The surface covered by this nanobody ran from a set of strands, across loops bearing hydrophobic side chains, to a helix with exposed acidic residues. It belonged to a regulatory protein from unclassified Oscillospiraceae, of which the sequence here may be a single domain.

Target sequence: MASEFIDIGFGNIAQASRIICVAAAESSPVRRMMQDSKDRGTLVDCCAGKKCKSVIVTDSGLVLTSALSTSDIKEMLG

Starting nanobody: QVQLQESGGGLVQPGGSLRLSCAASGTILSEHLMGWYRQAPGKERELVASIASSGRTKYAESVEGRFTISRDNVKNTLYLQMNSLKPEDTAMYYCRDGIEDSWGQGTQVTVSS

The predicted pose of the binder on its target:
């Protein structure tokens, strides 16, 4: 569990145990969080030019964006 | 535009095998989360197997050990090898590209004696 990684698209991986929440990227509060994180330099864009569908918040404060849906990520987390 | 075309379904007896194919165009399979889903009459569509861009696979508990997902990057084709088929595997099977959120038209698999 703690050592398990999930694929968040385009070969990028994240450690499952370090994920706090996974949220849909389209909501206004999440978009504001993405912009705030980008302004602070804590946004890691993993969408590779595709539409970002989800945002992954980590326990370090890094925010990752993914072109995978929240449903797809949930399936990977089990 | 992404196009996914499934083939290889059919009627088979219990214990038999089938290999499903999903030919893709307008997308690069090796870079995307790809999956096989199935839907039996009166039931919700469910994930059968997925393969991520990293090559990591996941299987529904009901098919683990019997089904194998794979891909051929030269042919840009996704496969599902289905062994030891059971009547419970009867369903319409769909190929999905998770990055593009695109679906094929489906191929019917019927397992009956």
């Amino acid at each position: 569990m703690a050592s398990e990684f999930i694929d968040i698209g385009f070969g990028n991986i994240a450690q499952a145990s370090r994920i706090i929440c996974v949220a849909a990227a389209e909501s206004s509060p999440v978009r504001r969080m993405m912009q705030d994180s980008k302004d602070r330099g804590t946004l890691v864009d993993c969408c590779a030019g595709k539409k970002c569908k989800s945002v992954i918040v980590t326990d370090s404060g890094l925010v990752l964006t993914s072109a995978l849906s929240t449903s797809d990520i949930k399936e990977m987390l089990g | 535009q992404v196009q996914l075309q499934e083939s290889g379904g059919g009627l088979v007896q219990p214990g038999g095998s089938l290999r499903l194919s999903c030919a893709a165009s307008g997308t690069i399979l090796s870079e995307h989360l790809m999956g096989w889903y199935r839907q039996a009459p009166g039931k919700e569509r469910e994930l059968v197997a997925s393969i991520a861009s990293s090559g990591r696979t996941k299987y529904a508990e009901s098919v683990e050990g019997r089904f194998t997902i794979s891909r051929d990057n030269v042919k840009n084709t996704l496969y599902l090898q289905m062994n030891s088929l059971k009547p419970e595997d009867t369903a319409m099977y769909y190929c999905r590209d998770g990055i593009e959120d695109s679906w094929g038209q489906g191929t019917q698999v019927t397992v009956s004696s």

Every structure was predicted, and every change in binding came from a computational model's assessment of those structures, not from measurement. Residues are numbered sequentially along each chain, without an antibody numbering scheme.

At the start, the binder's CDR2 lay against the target around D7, CDR1 reached the helix, and CDR3 met the target's K50, K53 and D72. Each round mutated the parent sequence, meaning the best design up to that point.

## Round 1: S53N

The first mutation put asparagine in place of CDR2's S53, which hydrogen-bonded to the target's D7 and the backbone of G11. The variant scored below the parent sequence. It could not be placed reliably on the target, so we can only infer that the larger amide fitted poorly.

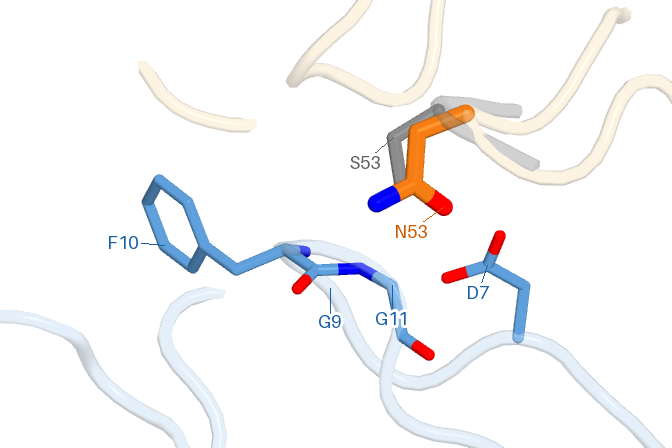
S53N, with the old side chain in gray, the new one in orange, and target residues D7, G9, F10 and G11 in blue. Here and below, any dashes link polar atoms that lie close in one sampled model; the text counts only contacts that most of the models share.

## Round 2: G98R

In CDR3, G98 made a backbone hydrogen bond to the target's K53. With arginine there, the design scored below its parent. No dependable binding arrangement emerged. Glycine takes little room and permits unusual backbone angles, and either property may have mattered.

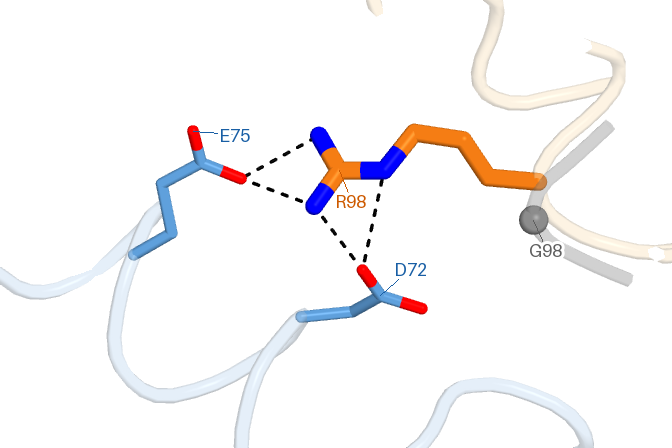
G98R with the target's D72 and E75.

## Round 3: L33K/S54K/G98I

This round altered all three binding loops. L33 rested against the target's L68, D72 and M76, S54 hydrogen-bonded to its D7, and G98 bonded to its K53. The combination scored below the parent sequence, and its position on the target was uncertain. Buried charge or added bulk could have been responsible, but no single mutation could be blamed.

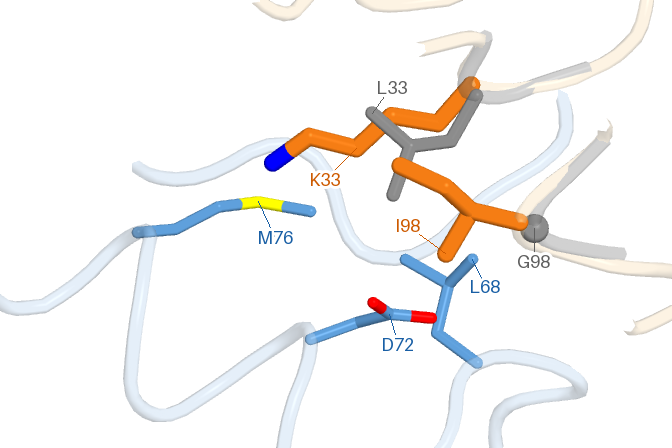
L33K and G98I laid onto the earlier design's pose, with target residues L68, D72 and M76.

## Round 4: L33E

Next, CDR1's L33 alone became glutamate, at its contact with the target's L68, D72 and M76. The score fell below the parent's. The model settled on no clear pose, though an acid would plausibly be unwelcome beside two hydrophobic residues and an aspartate.

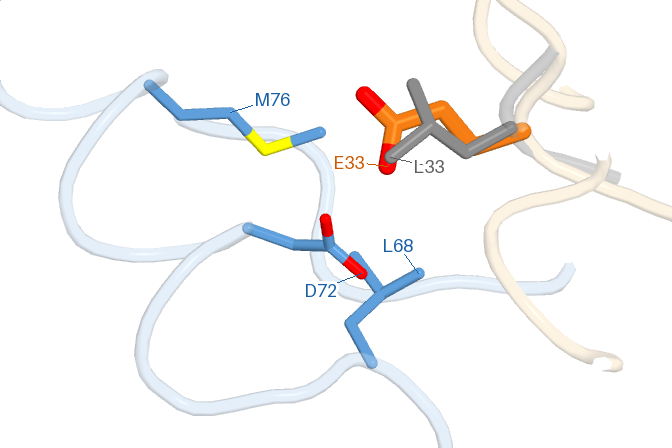
L33E beside the target's L68, D72 and M76.

## Round 5: R56Y

CDR2's R56 formed a salt bridge with the target's E4 and a hydrogen bond to the backbone of F5. Tyrosine in its place scored above the parent sequence, and R56Y was carried forward. Yet Y56 made no consistent contact in this prediction, and the binder's S53 lost its bond to target D7. The contacts did not explain the gain.

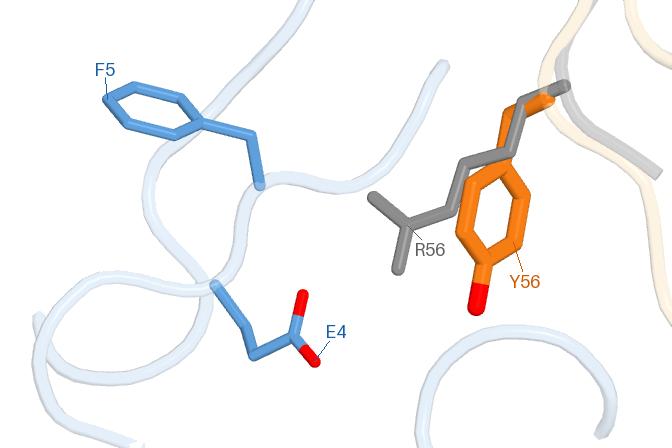
R56Y with target residues E4 and F5.

## Round 6: S54N

The binder's S54 sat against the target's D7, hydrogen-bonding through both backbone and side chain. Changed to asparagine, it scored far below the parent. There was no trustworthy complex to inspect. Asparagine can also donate hydrogen bonds, so the short reach of serine's hydroxyl was probably what suited this spot.

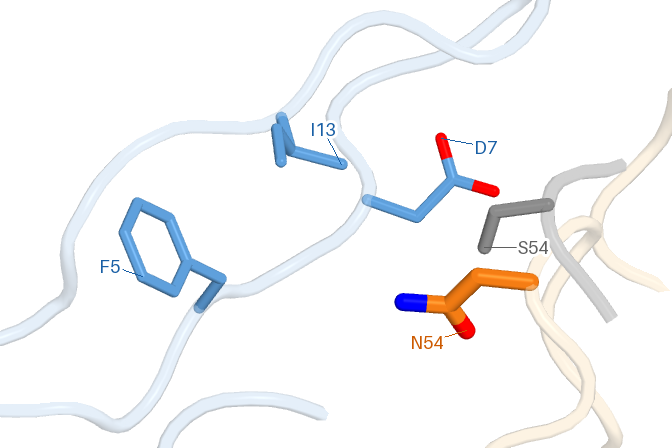
S54N with the target's F5, D7 and I13.

## Round 7: E31T

Threonine replaced CDR1's E31, which only grazed the target's F10. This variant scored below the parent sequence. T31 gained a backbone-to-backbone hydrogen bond with F10, the binder's S53 gained bonds to target D7, and its K58 settled against target E75, while its I99 lost contact with target K50. That loss may have counted, but the contacts offered no clear explanation.

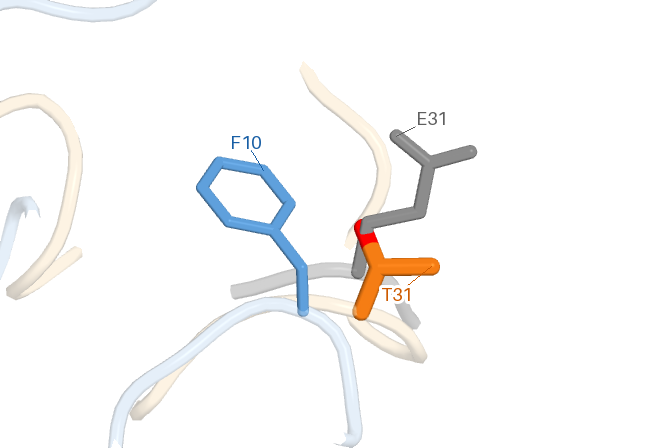
E31T and the target's F10.

## Round 8: S53L/K58Y/I99F

Three mutations came together. The binder's S53 touched target F10 and bonded to the G11 backbone, and its K58 brushed target E75 and G78. Its I99 nestled among target F10, K50, A67 and L68, with a backbone bond to K53. The score landed far below the parent's, with no reliable pose. Crowding at position 53 or 99 was plausible, though the effects could not be separated.

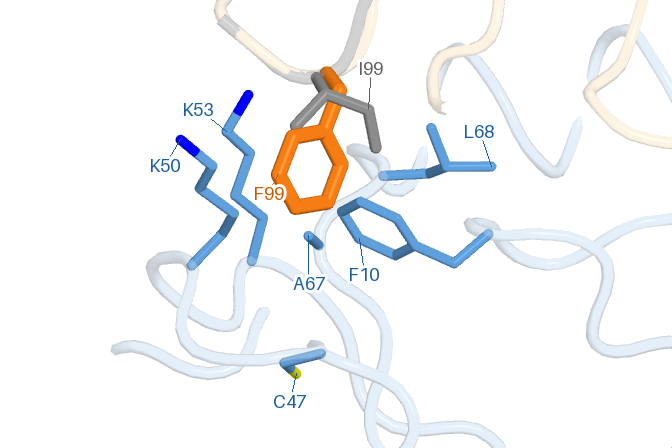
I99F laid onto the earlier design's pose, among target residues F10, C47, K50, K53, A67 and L68.

## Round 9: L33P

Proline was tried at the binder's L33, which still lay against target L68, D72 and M76. It scored far below the parent sequence and left the binding geometry unresolved. Like lysine and glutamate, proline presumably failed to reproduce leucine's packing, and it may also have distorted the backbone.

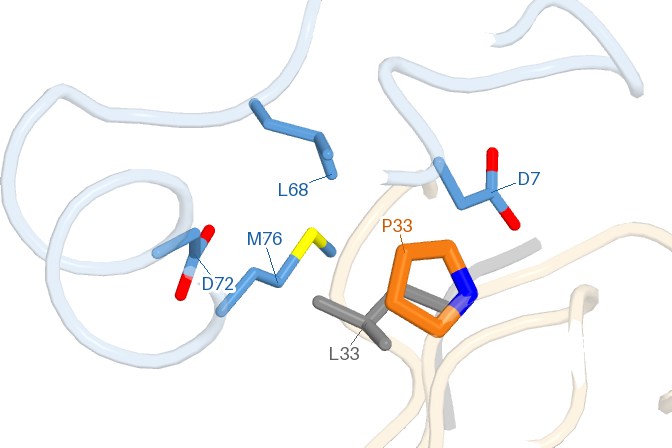
L33P with the target's D7, L68, D72 and M76.

## Round 10: S53A

This mutation removed the hydroxyl from the binder's S53, a residue that touched target F10 and hydrogen-bonded to the G11 backbone. The design scored far above its parent, and S53A joined R56Y. A53 kept the F10 contact and made a backbone hydrogen bond to target D7, while the G11 bond disappeared. Taken with the asparagine and leucine variants, this suggested a tight space suited to a small, nonpolar side chain.

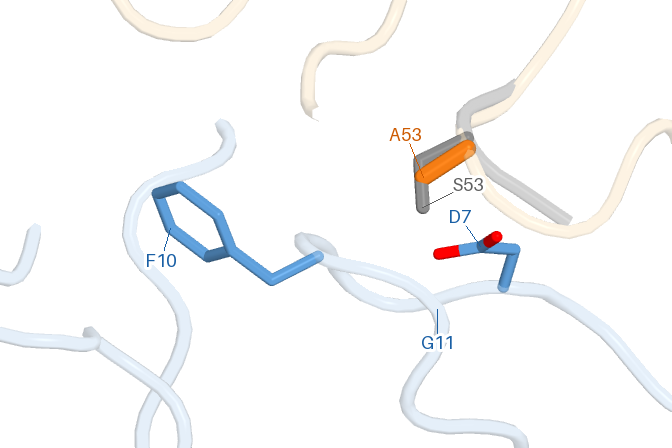
S53A with target residues D7, F10 and G11.

## Round 11: Y56R/G98L/D101Q

Here arginine returned to position 56, alongside two CDR3 mutations. In the current parent, Y56 lay against the target's F5, I6 and I13, while G98 bonded to target K53 and D101 only skimmed that lysine. The trio scored far below the parent sequence and could not be positioned with confidence. Lost aromatic packing and bulk at position 98 were both candidates, but neither was isolated here.

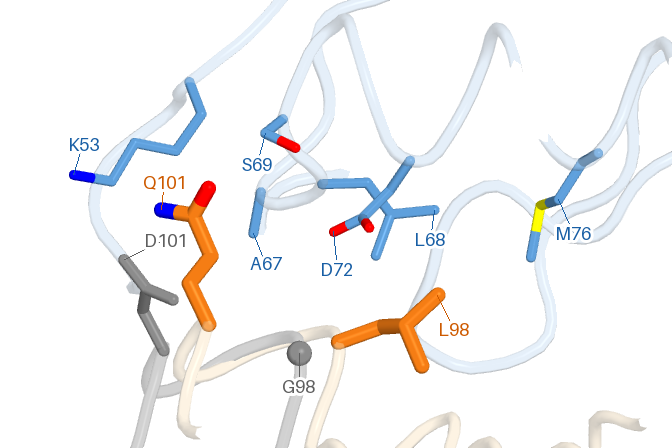
G98L and D101Q with the target's K53, A67, L68, S69, D72 and M76.

## Round 12: E31T

E31T came up again, now in a binder carrying A53, with E31 still in faint contact with target F10. It scored about level with the parent and was not kept. T31 touched F10 just as lightly. The contrast with round 7 suggested that this mutation's effect depended on the surrounding sequence.

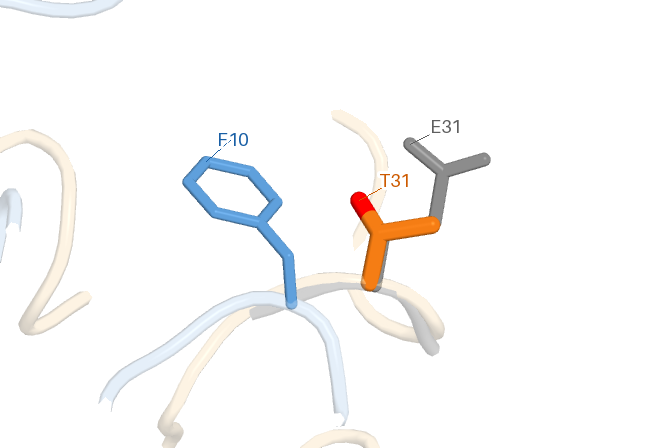
E31T beside target residue F10.

## Round 13: L29V/E31T/D101E

Of these three binder positions, L29 had no stable target contact, E31 grazed target F10, and D101 scarcely reached target K53. Together the mutations scored above the parent sequence, and all three were carried forward.

V29 and T31 added no contacts, but E101 lay against the target's K53 and formed a salt bridge with it. The binder's K58 also closed onto target E75. Glutamate's extra methylene may have brought its charge within reach of the lysine, although D101E was never tried alone.

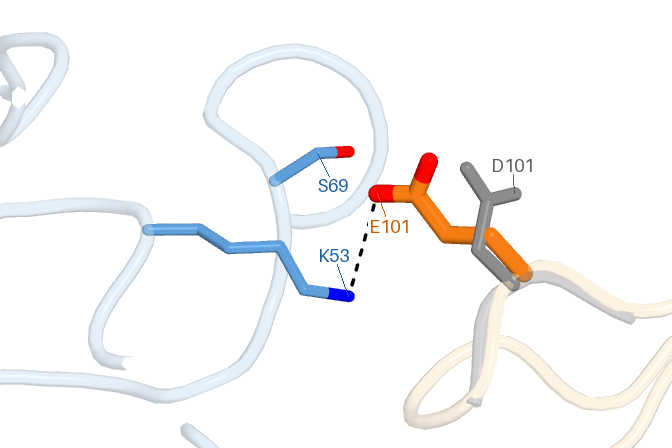
D101E with the target's K53 and S69.

## Round 14: T31I

The binder's T31, lightly touching target F10, became isoleucine. The result scored below the parent. I31 still only brushed the ring, so the more hydrophobic side chain bought no extra packing, and the contacts left the decline unexplained.

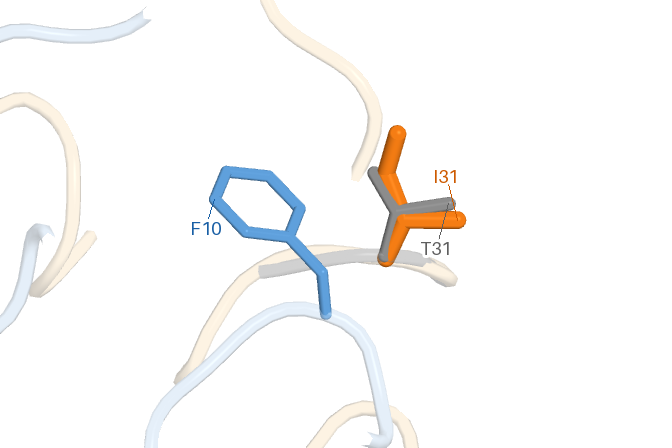
T31I and target residue F10.

## Round 15: I99D

Aspartate replaced CDR3's I99, which sat among the target's F10, K50, A67 and L68 and bonded through its backbone to K53. The score dropped far below that of the parent sequence, and no convincing pose was found. Despite the nearby lysines, this site appeared to need hydrophobic packing, which a short, charged side chain could not supply.

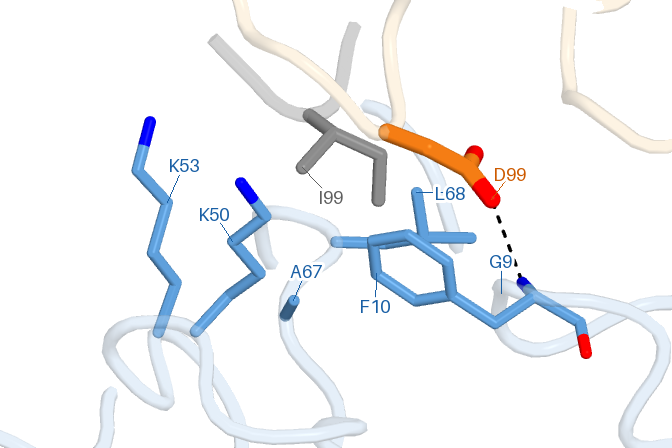
I99D among the target's G9, F10, K50, K53, A67 and L68.

## Round 16: Y56W

The binder's Y56, resting on target F5, I6 and I13, was enlarged to tryptophan. The two designs scored about the same, and tyrosine stayed. W56 covered the same residues, suggesting that either aromatic ring could serve this patch.

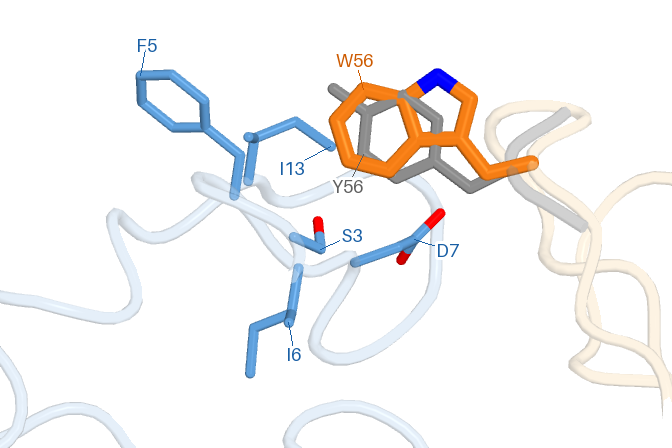
Y56W with target residues S3, F5, I6, D7 and I13.

## Round 17: E100F

CDR3's E100 formed a salt bridge with the target's K50. Phenylalanine there scored far below the parent sequence. F100 hardly reached K50, and elsewhere the binder's Y56 lost its packing against target I13, as did K58 against target E75. Removing the charge pair probably loosened the wider interface.

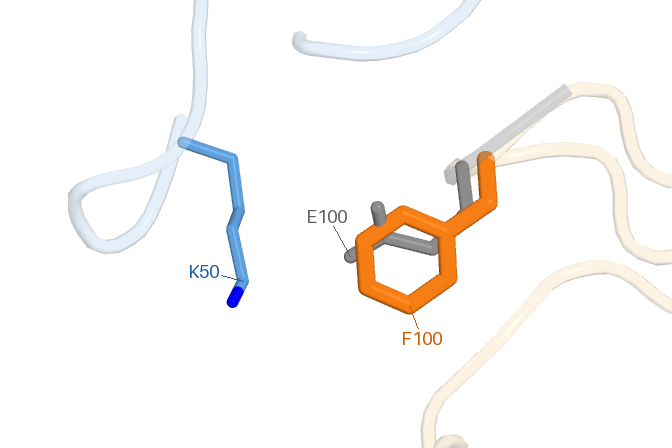
E100F with the target's K50.

## The resulting design

The best design came from round 13 and carried L29V/E31T/S53A/R56Y/D101E. It scored far above the starting nanobody, and its interface was predicted with confidence.

Final sequence: QVQLQESGGGLVQPGGSLRLSCAASGTIVSTHLMGWYRQAPGKERELVASIAASGYTKYAESVEGRFTISRDNVKNTLYLQMNSLKPEDTAMYYCRDGIEESWGQGTQVTVSS

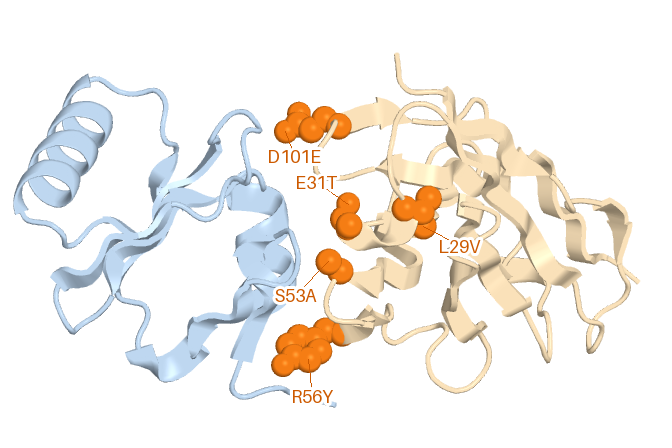
The final complex, with the target in pale blue, the binder in pale orange, and side chains that differ from the start as orange spheres.

In the binder's CDR2, the predictions favored small residues around the target's D7 and F10: alanine at 53 and serine at 54, next to A52. They also favored tyrosine or tryptophan at 56, over the target's F5, I6 and I13. The binder's L33 and I99 supplied aliphatic packing around target L68, and glycine was preferred at 98.

Around that core, the favored design matched charges, pairing binder R96 with target D72, E100 with K50, and E101 with K53. Of these, only E100 was tested by a single mutation. The binder's L47 and K58 added packing against target E75.

The predictions argued against larger side chains at binder positions 53, 54 and 98, charge or proline at 33, an acid at 99, and trading the acid at 100 for an aromatic ring. For predicted binding, this target favored compact residues where the loops came close, hydrophobic ones on its nonpolar patches, and glutamates facing its lysines.